Mutational analysis of a nanobody designed against a cyanobacterial carrier domain

The target is a carrier domain-containing protein from Cyanophyceae.

Target sequence: MIVKKNQNIGQQIRQFILEEFPQANERSLGENETFLGSDIVDSLGIVKLMTFVETEFGITVEDEDLQPENFQSIASLSEFVKTKLAQK

Starting nanobody sequence, numbered sequentially: QLQLQESGPGLVKPSETLSLTCTVSGGEGYHYRLLWGWIRQPPGKGLEWIGHIDVLRFAYYEPSLENRVTISVDTSKNQFSLKLSSVTAADTAVYYCARFDALTGVEHRGQGTLVTVSS

A model of the two together, with the target as the first chain:
Amino acid sequence: MIVKKNQNIGQQIRQFILEEFPQANERSLGENETFLGSDIVDSLGIVKLMTFVETEFGITVEDEDLQPENFQSIASLSEFVKTKLAQK
Amino acid sequence: QLQLQESGPGLVKPSETLSLTCTVSGGEGYHYRLLWGWIRQPPGKGLEWIGHIDVLRFAYYEPSLENRVTISVDTSKNQFSLKLSSVTAADTAVYYCARFDALTGVEHRGQGTLVTVSS
């Protein structure tokens, strides 16, 4: 699935997180706020997040990508997605 | 076919640390939906979840054990481990390592190893 041209990657990620994880709504999650290693995103949440990123942006999360730094905030996940899209 | 094998001392003294290793072989390898963890069965009781670790190495523990338990992964050896500190006789149990599917809840357990806490 390819990111559409007039979509902001960060805004799409933010929308998904706020819809999928109720505690993110309660915190008004900032762009650089870490949502991993807390009670916002649990083990199932990580699966949902990675599935969303792959399907929505048409990228593949590979084994070497599996580091918290890639997924821990809206900003880091946006940068990860941009990096993976540039490699296509 | 997936195989999970527990290893470690079967006898631990009170107040010491219980330490087990799970060696993983076979199966489909890693996927981000898979969780790796430990459960135990005390004598005459049901199975108790101890905790698990996800693909990003965040650990989740049973709240009553949280201050005494550590689960870690060594991907270079296809191993993950359990350390449970300050043990008492109440920690005597059969300990299983396991792989869980985060979406379906399906688990695959090893054969289990009895750990006895005794002087």

All structures, and all effects of mutations on binding, are computed rather than measured.

Under R33F/L35H/F58S, predicted binding to the target is far worse. In the starting nanobody, Arg33 and Leu35 of CDR1 rest against target Val47 and Ser43, respectively, while Phe58 of CDR2 covers target Leu36, Gly37 and Pro68. The candidate cannot be placed reliably on the target, so its contacts are unknown, and no single mutation can be blamed. The starting sequence remains the working design.

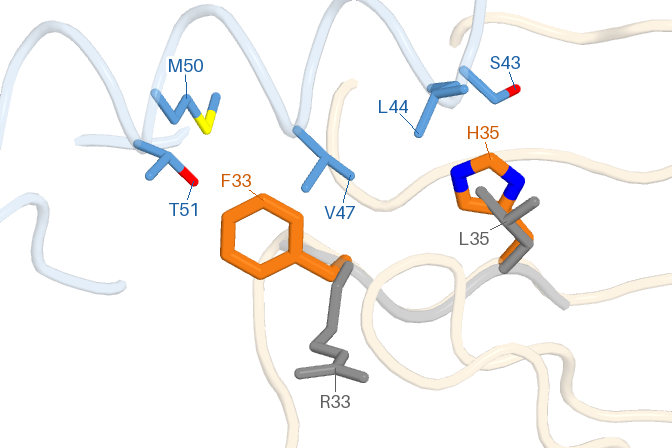
R33F and L35H are overlaid on the earlier pose near target Ser43, Val47 and Met50, with old side chains gray, new ones orange and target residues blue. Each close-up shows one of several predicted models, with close polar atoms joined by dashes; the text goes by what most predictions agree on, which may be fewer bonds.

Predicted affinity for the L35R variant goes down. Arginine replaces the leucine's packing against target Ser43 with hydrogen bonds to that residue's side chain and backbone. CDR1 gains contacts with target Val61 and Asp63, but binder Phe58 leaves target Pro68 and binder Leu103 leaves target Val47. The new bonds may not repay the cost of accommodating a long, charged side chain, and Leu35 is retained.

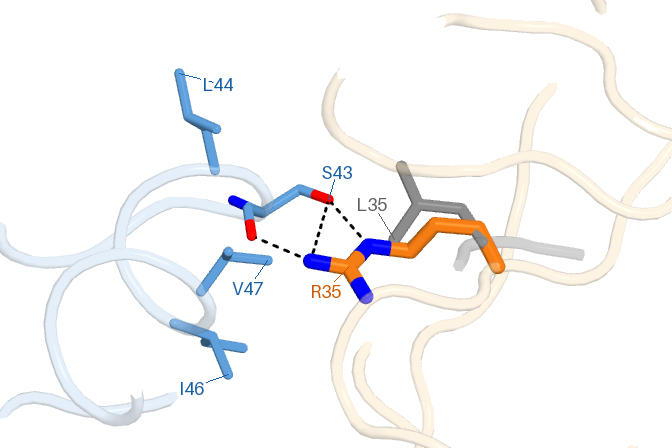
L35R is shown with target Ser43, Leu44, Ile46 and Val47.

According to the prediction, the Y30K/D54N/F58L variant binds better than the working design. Binder Lys30 lies against target Asp63, which the tyrosine only grazed. Binder Asn54 hydrogen-bonds to target Ser43, whereas the aspartate sat against target Ile46, and the smaller Leu58 keeps only its contact with target Leu36. Binder Tyr32 also gains a hydrogen bond to target Thr51 and a contact with Val61. Removing a charge from a hydrophobic surface and placing a lysine near an acid could both help, although their effects are not separated. All three mutations are carried forward.

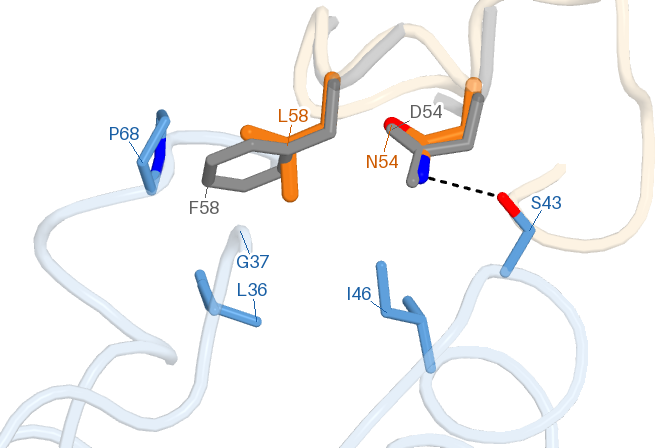
F58L and D54N are shown with target Leu36, Gly37, Ser43, Ile46 and Pro68.

With A102F, modelled binding is much worse. The CDR3 alanine only brushes target Leu44 and Val47, and phenylalanine makes fuller contact with both. However, binder Tyr32 and Asn54 lose their hydrogen bonds to target Thr51 and Ser43, and binder Leu56 separates from target Ile46. The ring suits this surface chemically but appears too bulky for the surrounding fit, so Ala102 stays.

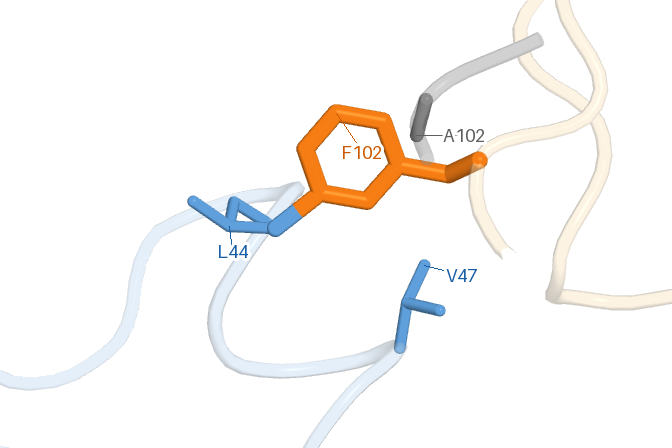
A102F is shown with target Leu44 and Val47.

Predicted affinity for Y32F/L56M/L103V drops sharply. In the working design, Tyr32 hydrogen-bonds to target Thr51 and Glu54, Leu56 sits among target Leu36, Ile46, Met50, Leu66, Gln67 and Phe71, and Leu103 skims target Leu44. Loss of the tyrosine hydroxyl and reshaping of the leucine are both plausible causes, but the candidate yields no dependable complex to inspect and is discarded.

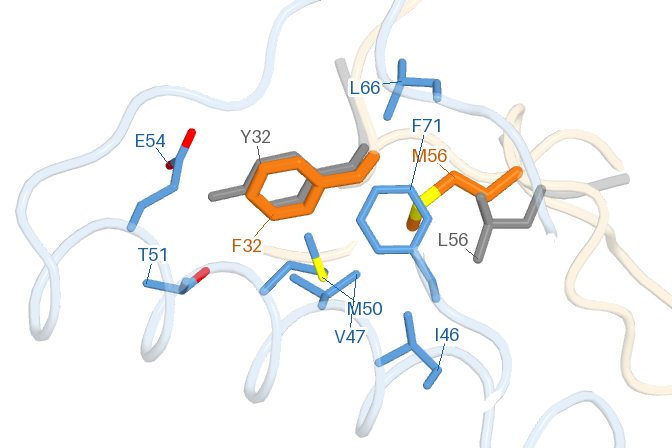
Y32F and L56M are shown with target Ile46, Met50, Thr51, Glu54 and Phe71.

The L35T variant is predicted to bind worse than the working design. Unlike leucine, the shorter, more polar threonine makes no lasting contact with target Ser43. Binder Tyr32 loses its bond to target Thr51, and binder Tyr60 parts from target Asp42. A new salt bridge from binder Lys30 to target Glu54 and contact between binder His31 and target Asp63 apparently do not compensate, and the mutation is dropped.

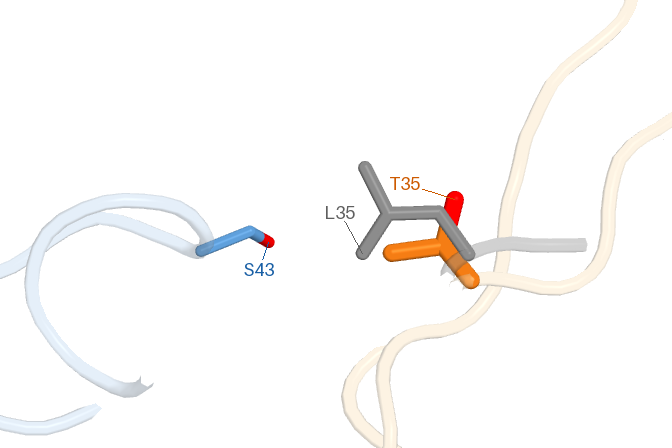
L35T is shown with target Ser43.

Under L56V/L58I/L103D, computed binding is far weaker. Binder Val56 still reaches target Leu36 and Phe71 but gives up Ile46, Met50, Leu66 and Gln67. Binder Ile58 preserves the contact with target Leu36, while Asp103 loses the leucine's marginal contact with target Leu44. An underfilled hydrophobic patch around binder position 56 is the likeliest explanation, though that mutation is not tested alone. None of the three is kept.

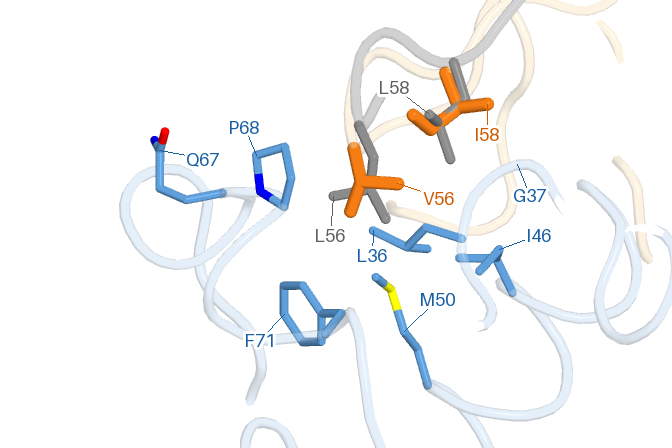
L56V and L58I are shown with target Leu36, Ile46, Met50 and Phe71.

Predicted affinity for the V55A variant goes up. The binder's valine rests on target Leu66, whereas alanine hardly reaches it, and binder Tyr32 now contacts that leucine. The smaller side chain may leave room for its neighbours to settle against the target. Ala55 joins the working design.

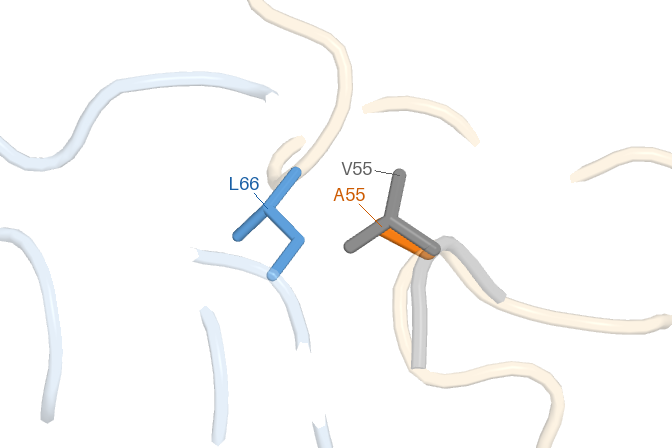
V55A is shown with target Leu66.

According to the prediction, E28S binds about as well as the working design. Neither glutamate nor serine engages the target consistently from this CDR1 position, which probably explains the tolerance. Binder Tyr32 loses its contact with target Leu66 at no evident cost, suggesting that this contact alone does not account for the gain from V55A. Glu28 is retained.

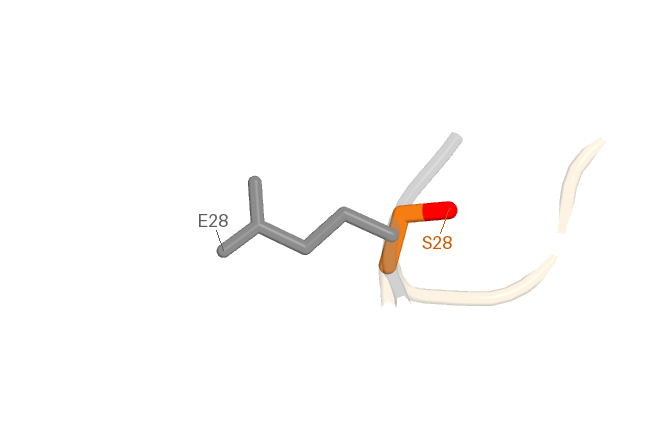
E28S is shown with no target residue near enough to draw.

With Y60T, predicted binding is much worse. The tyrosine lies against target Asp42, while threonine instead hydrogen-bonds to target Ser43. Binder Asn54 switches its bond from that serine's side chain to its backbone, and binder Leu58 picks up target Asp42. Meanwhile, binder Arg33 and Leu56 lose target Val47 and Leu36, respectively. Removing the ring seems to rearrange the interface unfavorably, and Tyr60 stays.

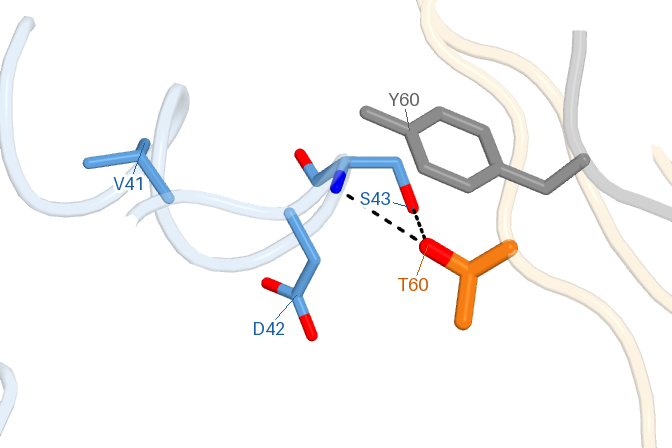
Y60T is shown with target Val41, Asp42 and Ser43.

Computed affinity for the A55E variant falls steeply. Glutamate restores close contact with target Leu66, but puts a charge against a hydrophobic side chain. Binder Asn54 loses its bond to target Ser43, and binder Leu56 loses target Leu36 and Ile46. Together with the comparison to valine, this suggests that the position favors a small residue. Alanine is kept.

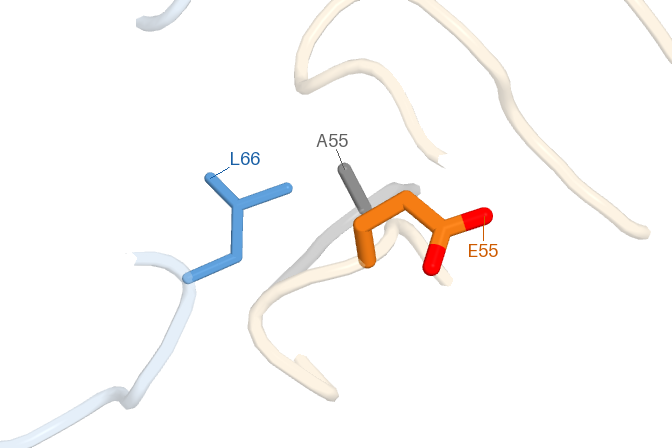
A55E is shown with target Leu66.

The N54V variant is expected to bind far worse than the working design. Valine touches target Ser43, but its side chain cannot reproduce the asparagine's hydrogen bond. Binder Tyr32, Tyr60 and Ala102 gain interactions, while binder Arg33, Leu35 and Leu56 lose target Val47, Ser43 and Leu36, respectively. The result points to a need for a polar partner beside the serine, and Asn54 remains.

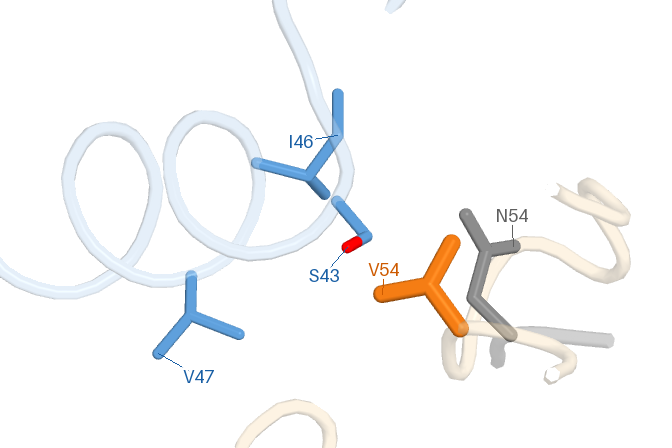
N54V is shown with target Ser43, Ile46 and Val47.

Under N54D/A55V/Y60E, modelled binding is far poorer. Binder Asp54 lacks the hydrogen bond to target Ser43, Val55 returns to target Leu66, and Glu60 brings a negative charge close to target Asp42. CDR3 gains contact with target Val47, but binder Leu35 and Leu56 lose target Ser43 and Ile46. Charge repulsion may compound the cost of the two reversions, and the candidate is set aside.

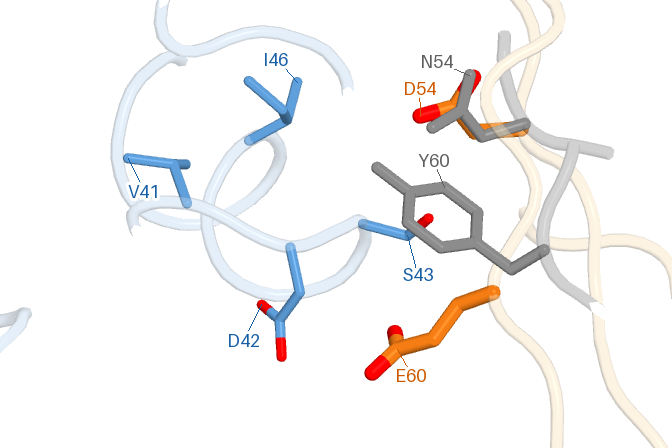
Y60E and N54D are shown with target Val41, Asp42, Ser43 and Ile46.

Predicted affinity for L35D/L56K/Y60D goes down greatly, and no trustworthy binding geometry emerges. Charges replace the leucine beside target Ser43, the leucine in the target's hydrophobic patch and the tyrosine next to target Asp42. In the earlier arrangement, these would probably incur burial or repulsion costs. The working design is unchanged.

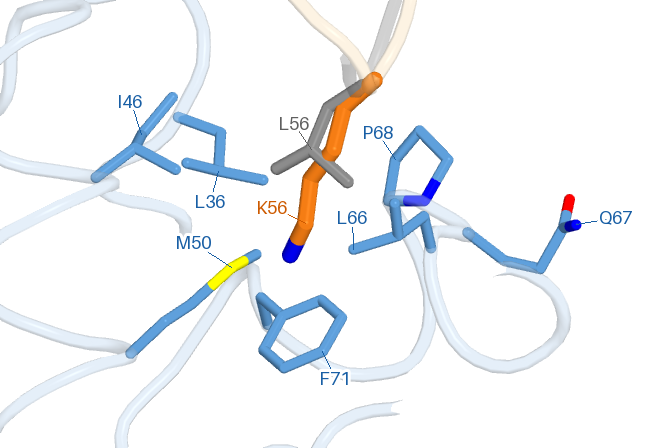
L56K is overlaid on the earlier pose among target Leu36, Ile46, Met50, Leu66 and Phe71.

According to the prediction, the R33A variant binds better than the working design. Alanine keeps the arginine's contact with target Val47, which binder Ala102 and Leu103 now also reach. Binder His31 gains target Leu66, although binder Tyr60 loosens from target Asp42. Removing a long, charged side chain plausibly lets CDR3 close around the hydrophobic valine. Ala33 is carried forward.

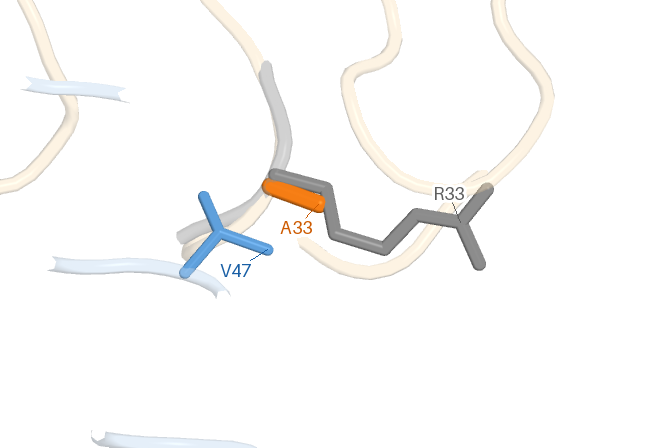
R33A is shown with target Val47.

With L35D/Y60R/F100E, predicted binding is much worse. Beforehand, binder Leu35 contacts target Ser43, binder Tyr60 skirts the surface around target Asp42, and binder Phe100 grazes target Leu44. None of the charged replacements holds a stable contact. Binder His52 also loses its hydrogen bond and packing with target Ser43, and binder Ala102 leaves target Val47. Disruption around the serine may contribute, but the individual effects are unresolved, and the candidate is not adopted.

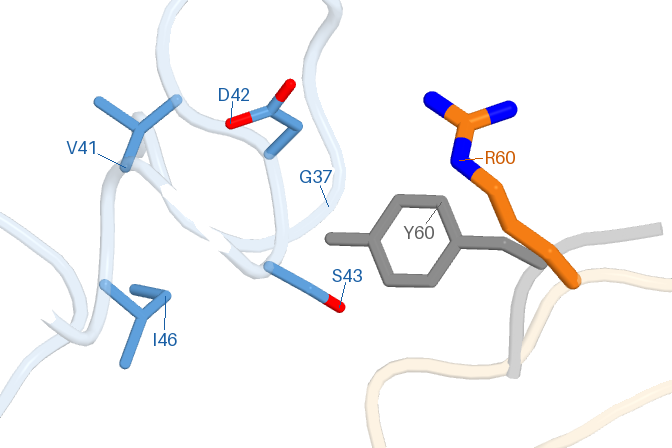
Y60R is shown with target Gly37, Val41, Asp42, Ser43 and Ile46.

The best design overall carries Y30K/R33A/D54N/V55A/F58L. It is predicted to bind far better than the starting nanobody, and its interface is modelled with confidence.

Final sequence: QLQLQESGPGLVKPSETLSLTCTVSGGEGKHYALLWGWIRQPPGKGLEWIGHINALRLAYYEPSLENRVTISVDTSKNQFSLKLSSVTAADTAVYYCARFDALTGVEHRGQGTLVTVSS

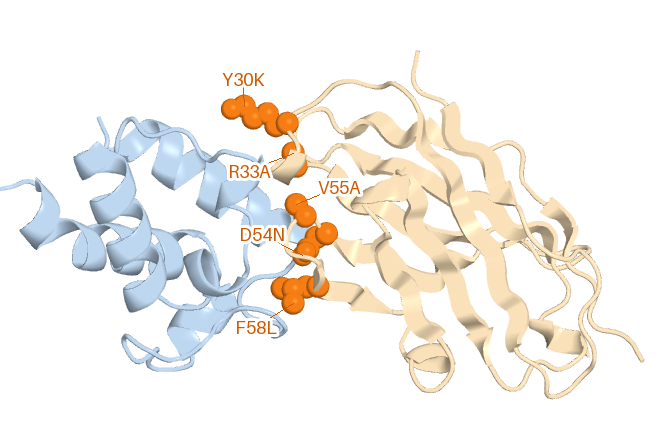
The final complex is shown with the target pale blue, the binder pale orange and side chains that differ from the start as orange spheres.

The predictions favor an interface built around binder Tyr32 and Leu56. Tyr32 lays its ring across target Val47, Met50, Val61 and Leu66 and hydrogen-bonds to Thr51 and Glu54. Leu56 supplies a hydrophobic side chain long enough to span target Leu36, Ile46, Met50, Leu66 and Phe71, with binder Leu58 alongside. Target Ser43 is best served by hydrogen bonds from binder His52 and a neutral Asn54, together with nonpolar contact from Leu35. Binder Lys30 offers a positive charge to target Glu54, though its separate contribution is unknown.

Around these contacts, the predictions favor small side chains, with alanine at binder positions 33, 55 and 102, and they favor keeping tyrosine at 60 despite its light final contact. They disfavor bulk at 102, glutamate at 55, valine at 54 and polar or charged replacements at 35. On the evidence of combined mutations only, they also disfavor shortening Leu56 or placing a charge at 56 or 60. A new local contact tends not to improve predicted binding when it disturbs the hydrogen bonds to target Ser43 or the fit of binder Leu56.